The target is Holliday junction resolvase.

Target sequence: MANPNKAKGDRYERDVLAVAIEAGFDEARRTRPGRVEDQGDIHLQRAALDILQTKDVASPNWREFLDGLADQKDRAQAETAALVVKRRGVGGRPALHLAVLHLDDYLRLIRRLRTMEEDLW

Starting minibinder sequence: DEEEEVEKRAILLPDGSFAFVYEYDGKGVQLRYYDKNGNFKFQTEIRPDMNEILDELEDFLNQ

Every structure and binding effect described here is a computational prediction, not a measurement.

## Positions 8, 13, 55 and 58

Problem: What happens when the binder takes arginine in place of Lys8, glycine in place of Leu13, asparagine in place of Asp55 and methionine in place of Glu58?

Solution: The mutant is a predicted loss, and the starting sequence remains the working design. Originally, Lys8 lies against the target's Leu103, Leu13 against its Leu96 and Leu98, and both acids form salt bridges with its Arg87. The mutant has no reliable placement. Removing charge and hydrophobic surface could both matter, but no swap can be singled out.

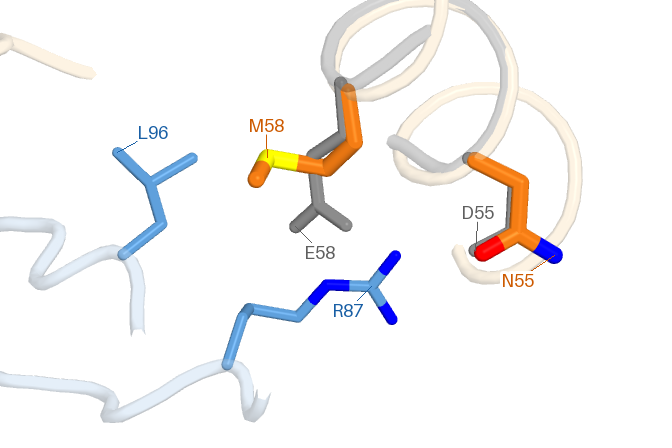
Methionine at 58 and asparagine at 55 are overlaid on the earlier pose near target Arg87 and Leu96, with old side chains gray, new ones orange and target residues blue. Only one of the repeated predictions is pictured each time, with dashes for its possible hydrogen bonds; some don't hold up in repeat predictions, and the text doesn't count them.

## Positions 7, 8, 12 and 58

Problem: How does the binder fare with lysine in place of Glu7, methionine in place of Lys8, tyrosine in place of Leu12 and alanine in place of Glu58?

Solution: It is less likely to bind, by the model, which cannot position it confidently. Glu7 only grazes the target, but Leu12 nestles against the target's Leu101 and Tyr106, where a ring may fit poorly. Alanine also cannot replace Glu58's salt bridge. The causes remain entangled.

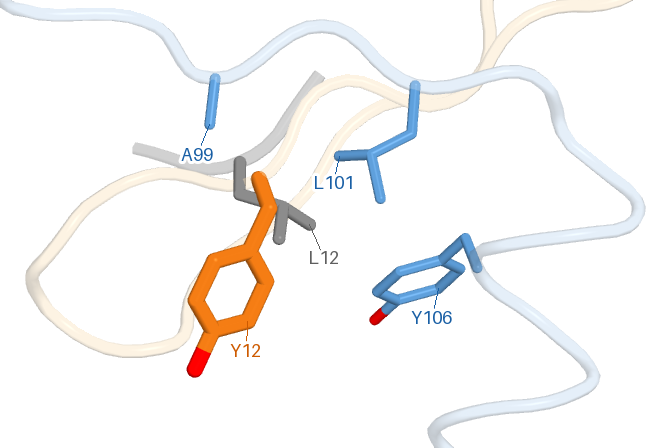
Tyrosine in place of Leu12, with target Ala99, Leu101 and Tyr106.

## Position 54

Problem: What does proline in place of Leu54 do to the binder?

Solution: The swap is predicted to destabilize the complex. From the binder's helix, Leu54 touches the target's Trp62, Arg87 and Leu98, while the mutant finds no dependable pose. Proline has less reach and lacks the backbone NH used in helical hydrogen bonds, so both packing and shape probably suffer.

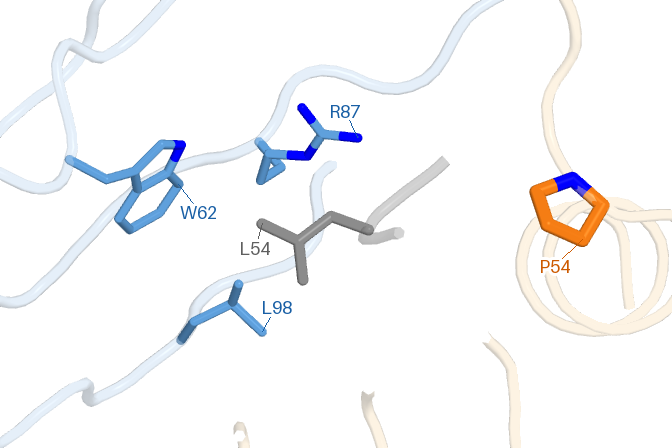
Proline in place of Leu54, overlaid on the earlier pose beside target Trp62, Arg87 and Leu98.

## Position 23

Problem: What follows from leucine in place of the binder's Glu23?

Solution: This mutant is inferior by the score. Glu23, on the second strand, forms a salt bridge with the target's Arg63. Leucine offers no opposite charge, which may explain why the binder's placement becomes uncertain.

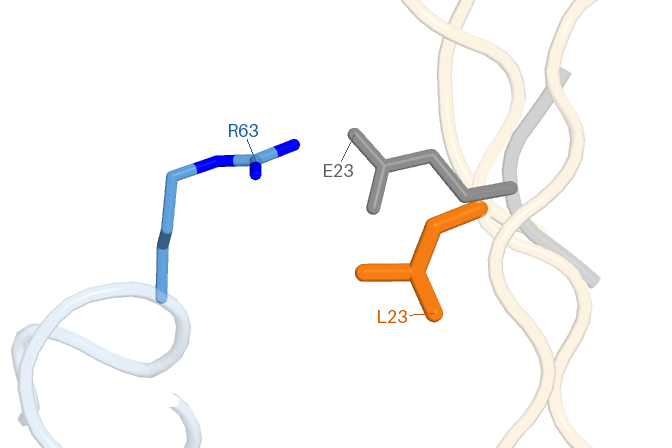
Leucine in place of Glu23, with target Arg63.

## Position 12

Problem: How does phenylalanine in place of Leu12 affect the binder?

Solution: The result is a predicted loss. Leu12, on the first strand, makes a backbone hydrogen bond with the target's Ala99 and rests against its Leu101 and Tyr106. Phenylalanine is also hydrophobic, yet yields no convincing pose, suggesting that the ring is too bulky here.

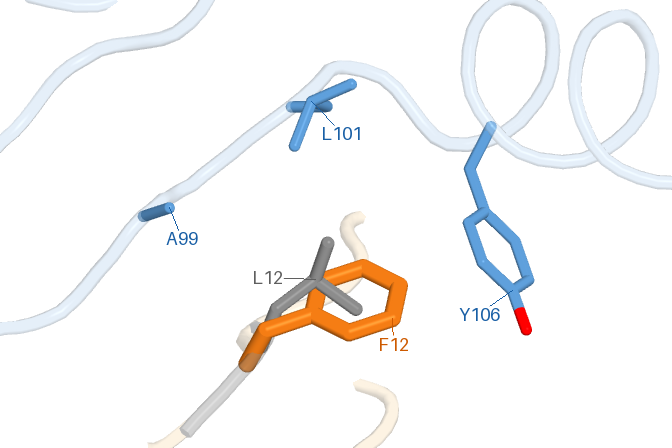
Phenylalanine in place of Leu12, with target Ala99, Leu101 and Tyr106.

## Position 9

Problem: What comes of methionine in place of the binder's Arg9?

Solution: Predicted binding is about unchanged, and the swap is not kept. Arg9, on the first strand, leans on the target's Leu66. Methionine retains that contact and adds the target's Val100. Arginine's charge appears dispensable, although the extra contact brings no clear benefit.

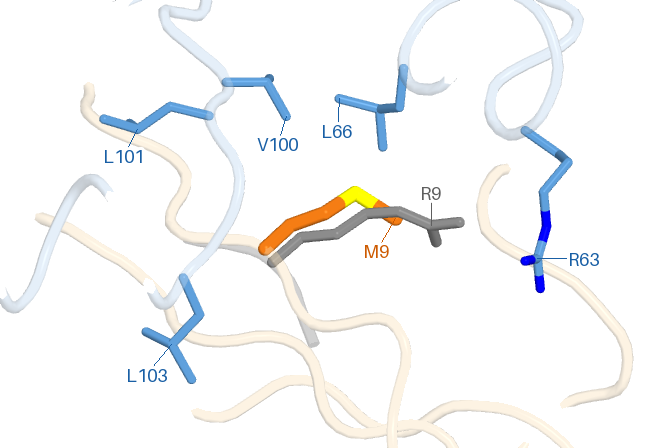
Methionine in place of Arg9, with target residues including Leu66 and Val100.

## Position 13

Problem: What is the effect of glutamate in place of the binder's Leu13?

Solution: By the model, the mutant is less likely to bind. Leu13, on the first strand, meets the target's Leu96 and Leu98, whereas glutamate leaves the arrangement unresolved. A charge is probably costly beside these nonpolar side chains.

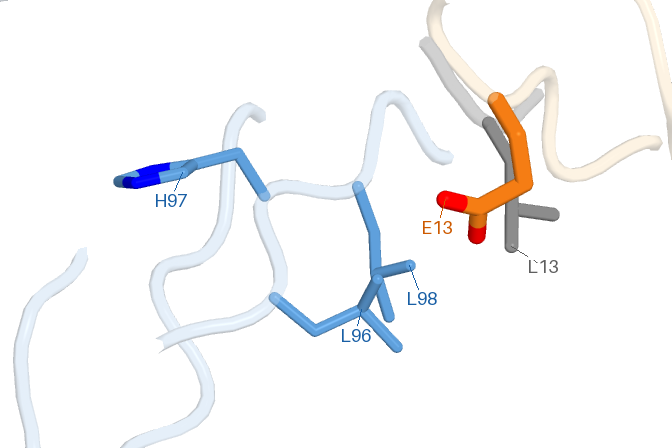
Glutamate in place of Leu13, overlaid on the earlier pose near target Leu96, His97 and Leu98.

## Position 62

Problem: How does the binder respond to alanine in place of Asn62?

Solution: The two are about level by the score, so the working design stands. Near the end of the binder's helix, either residue touches the target's Arg93. Asparagine's amide seems to contribute little.

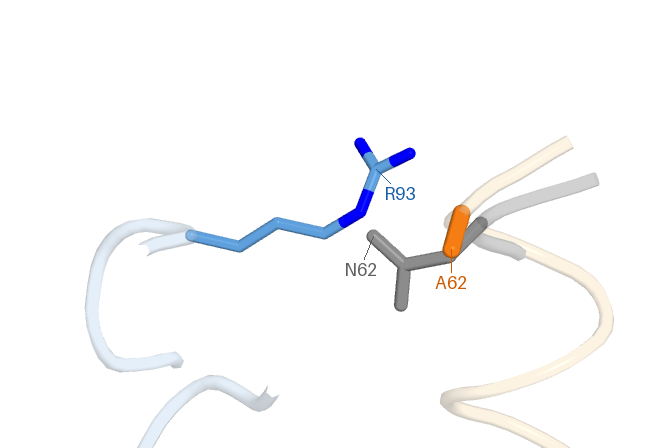
Alanine in place of Asn62, with target Arg93.

## Position 50

Problem: What happens with isoleucine in place of the binder's Met50?

Solution: The complex is predicted to be destabilized. Met50, in the helix, rests on the target's Trp62, but the mutant cannot be placed with confidence. Methionine's flexible, unbranched chain may follow the tryptophan ring in a way isoleucine cannot.

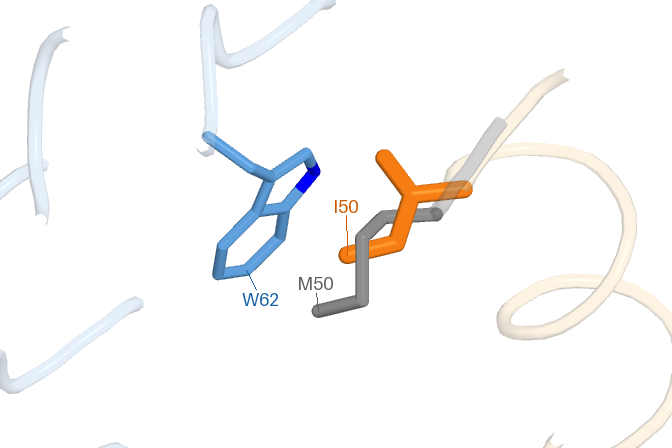
Isoleucine in place of Met50, overlaid on the earlier pose beside target Trp62.

## Position 12

Problem: How does the binder do with isoleucine in place of Leu12?

Solution: There is no clear predicted gain or loss, and leucine stays. Isoleucine preserves the backbone bond to the target's Ala99 and the contact with its Tyr106, while giving up its Leu101. Unlike phenylalanine, it matches leucine's size, which may be why it is tolerated.

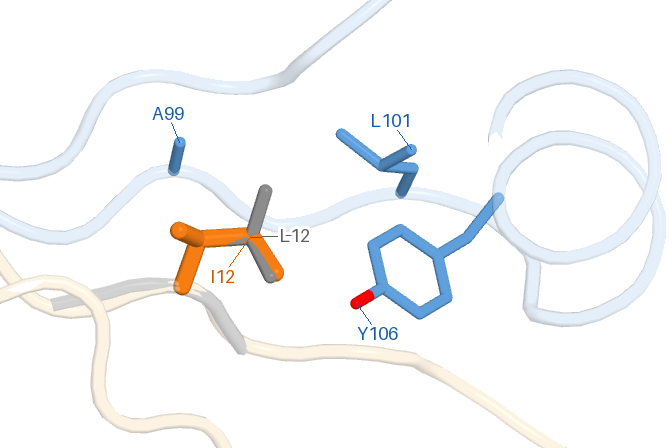
Isoleucine in place of Leu12, with target Ala99, Leu101 and Tyr106.

## Position 50

Problem: What does phenylalanine in place of the binder's Met50 bring?

Solution: It brings a predicted loss. Where methionine meets the target's Trp62, a rigid ring gives no trustworthy pose. Together with isoleucine, this suggests that shape and flexibility matter here beyond hydrophobicity.

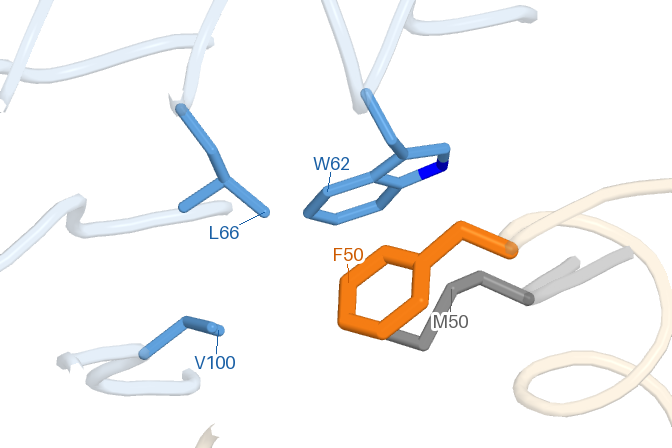
Phenylalanine in place of Met50, with target Trp62, Leu66 and Val100.

## Positions 7, 8, 12 and 54

Problem: What if the binder has valine in place of Glu7, tyrosine in place of Lys8, tryptophan in place of Leu12 and glutamine in place of Leu54?

Solution: The mutant is inferior by the score, and its position is uncertain. Tryptophan may crowd the target's Leu101 and Tyr106, while glutamine puts a polar group where leucine meets the target's Trp62 and Leu98. Neither explanation can be separated from the other swaps.

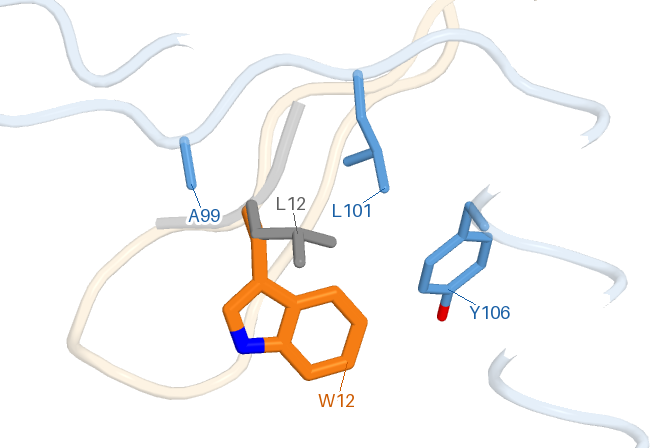
Tryptophan in place of Leu12, overlaid on the earlier pose near target Ala99, Leu101 and Tyr106.

## Position 32

Problem: What results from glutamine in place of the binder's Arg32?

Solution: The mutant is more likely to bind, by the model, and becomes the working design. Neither residue at this third-strand position touches the target consistently. Elsewhere, the binder's Pro14 now meets the target's His97, and the binder's Asn51 hydrogen-bonds to the backbone of the target's Pro60. The effect seems indirect, and the contacts do not reveal how it arises.

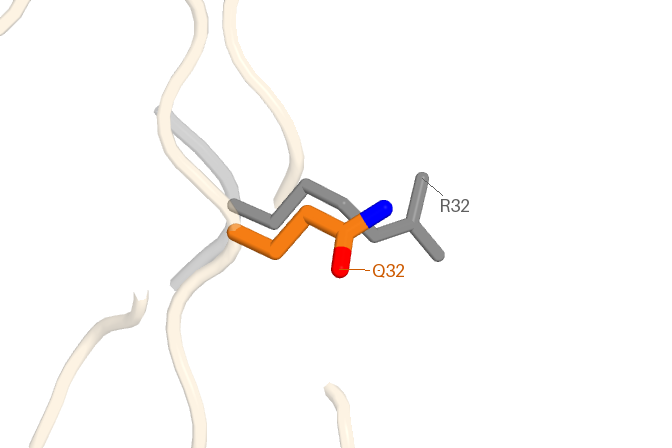
Glutamine in place of Arg32, with no target residue close enough to draw.

## Positions 9, 10, 50 and 51

Problem: How does the binder fare with histidine in place of Arg9, valine in place of Ala10, leucine in place of Met50 and serine in place of Asn51?

Solution: The predicted loss is large, and no reliable pose emerges. In the working design, Arg9 touches the target's Leu66, Ala10 its Tyr106 and Met50 its Trp62, while Asn51 hydrogen-bonds with its Pro60, Trp62 and Arg87. Strand and helix contacts change together, so the cause stays open.

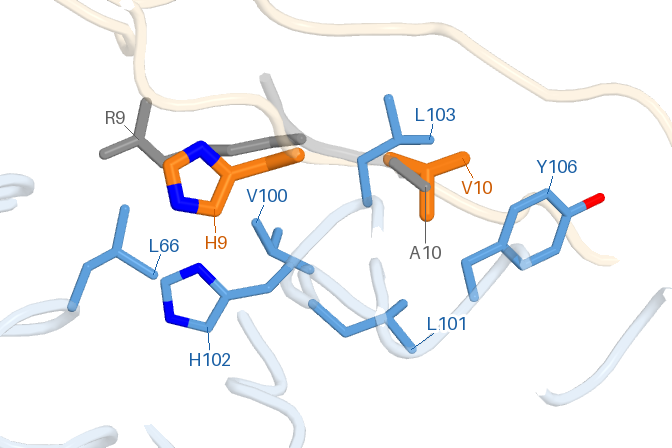
Histidine in place of Arg9 and valine in place of Ala10, with target residues including Leu66, Leu101 and Tyr106.

## Position 11

Problem: What does glycine in place of the binder's Ile11 do?

Solution: It is predicted to destabilize the complex greatly. Ile11 lies against the target's Leu98 and Val100, and without it the binder's placement is unclear. Glycine removes that hydrophobic surface and probably loosens the strand that pairs with the target.

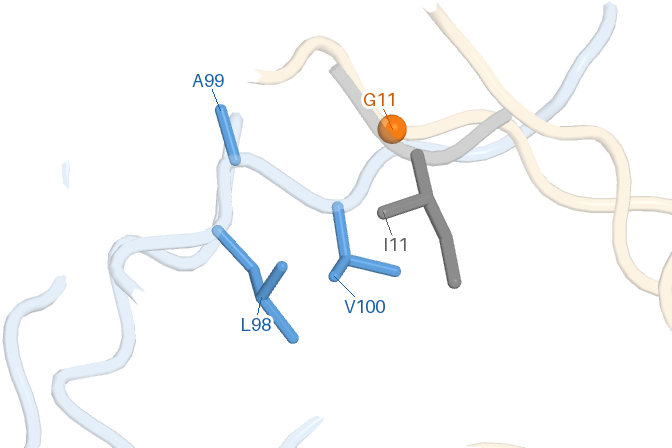
Glycine in place of Ile11, overlaid on the earlier pose near target Leu98, Ala99 and Val100.

## Position 10

Problem: What follows from leucine in place of the binder's Ala10?

Solution: By the model, this mutant is far less likely to bind. Ala10 makes a backbone hydrogen bond with the target's Leu101 and tucks its methyl against the target's Tyr106. Leucine gives no credible arrangement, perhaps because a larger side chain pries the paired strands apart.

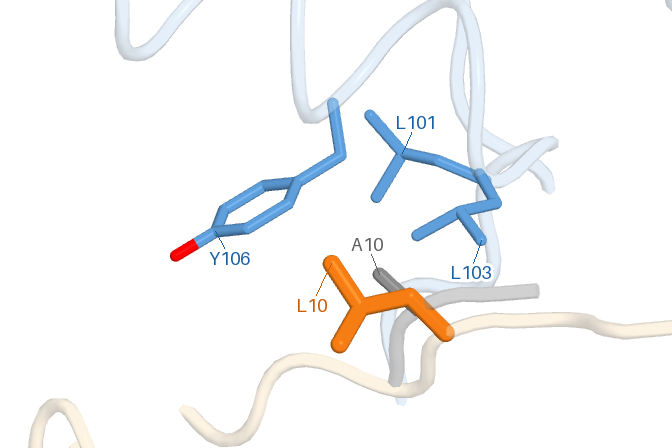
Leucine in place of Ala10, with target Leu101, Leu103 and Tyr106.

## Position 9

Problem: What happens with tyrosine in place of the binder's Arg9?

Solution: A large predicted gain makes this the working design. Arginine rests on the target's Leu66, while tyrosine spans its Leu66, Val100 and His102. Methionine also reaches Val100 without clear benefit, so the broad ring and its reach to His102 may be what count. Histidine's smaller ring, tried only with other swaps, offers no clean comparison.

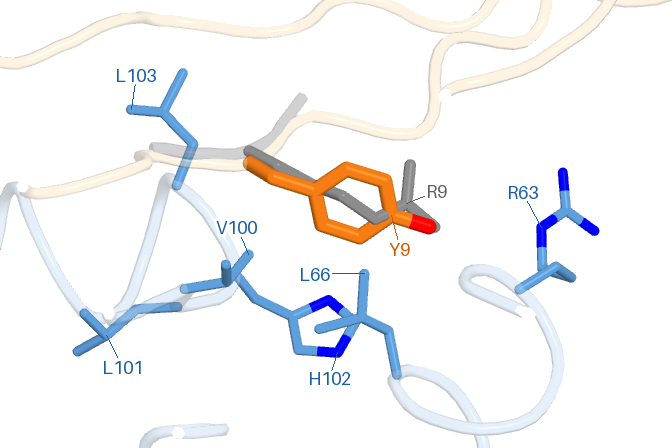
Tyrosine in place of Arg9, with target residues including Leu66, Val100 and His102.

## Positions 5, 13, 51 and 62

Problem: How does the binder respond to lysine in place of Glu5, valine in place of Leu13, aspartate in place of Asn51 and phenylalanine in place of Asn62?

Solution: The mutant is superior by the score, and all four swaps are kept. Aspartate retains the hydrogen bond to the target's Trp62, gives up the one to its Pro60 and forms a salt bridge with its Arg87. Phenylalanine covers the target's Arg93, Pro94 and Leu96, where asparagine only brushes Arg93. Position 5 makes no lasting contact, and position 13 touches lightly both before and after.

Elsewhere, the binder's Pro14 gains contact with the target's Leu96, and its Glu58 settles against the target's Arg87 while losing a salt bridge to Arg93. The binder's Leu54 leaves the target's Leu98. The new charge pairing and aromatic packing plausibly help, but neither is tested alone.

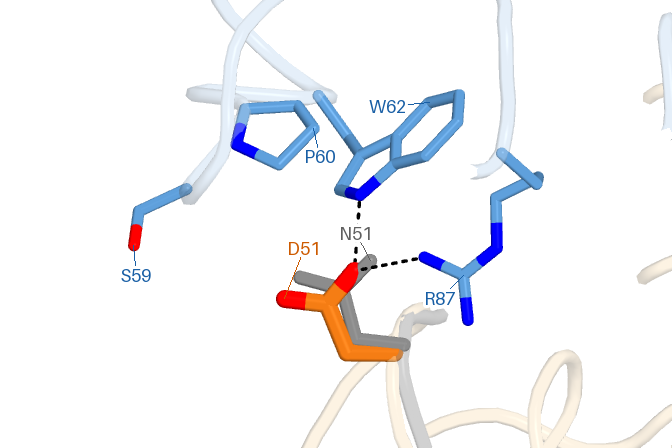
Aspartate in place of Asn51, with target Ser59, Pro60, Trp62 and Arg87.

## What the predictions favor

The best design carries Lys5, Tyr9, Val13, Gln32, Asp51 and Phe62. It is far superior to the start by the score, and its interface is modelled with confidence.

Final sequence: DEEEKVEKYAILVPDGSFAFVYEYDGKGVQLQYYDKNGNFKFQTEIRPDMDEILDELEDFLFQ

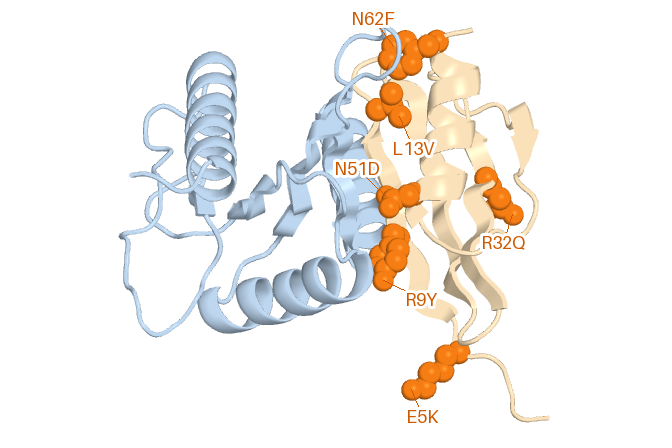
The final complex, with the target pale blue, the binder pale orange and side chains that differ from the start as orange spheres.

The predictions favor a binder strand whose residues 8, 10 and 12 pair through the backbone with the target's Leu103, Leu101 and Ala99. Along that strand, they favor tyrosine at 9, a small alanine at 10, hydrophobic isoleucine at 11, leucine or isoleucine at 12 and a nonpolar residue at 13. The binder's Phe20, never varied, adds packing against the target's Leu103 and Tyr106.

On the binder's helix, flexible Met50 and nonpolar Leu54 suit the target's Trp62. Acids face the target's arginines: binder Asp51, Asp55 and Glu58 meet Arg87, Asp59 meets Arg93, and Glu23, from the second strand, meets Arg63. Glutamine at binder position 32 is favored for unclear reasons, while support for Asp51 and Phe62 comes only from a combined mutant.

In the binder, the predictions argue against bulk at 10, rings at 12, glycine at 11, glutamate at 13, removing the charge at 23, branched or aromatic residues at 50, and proline at 54.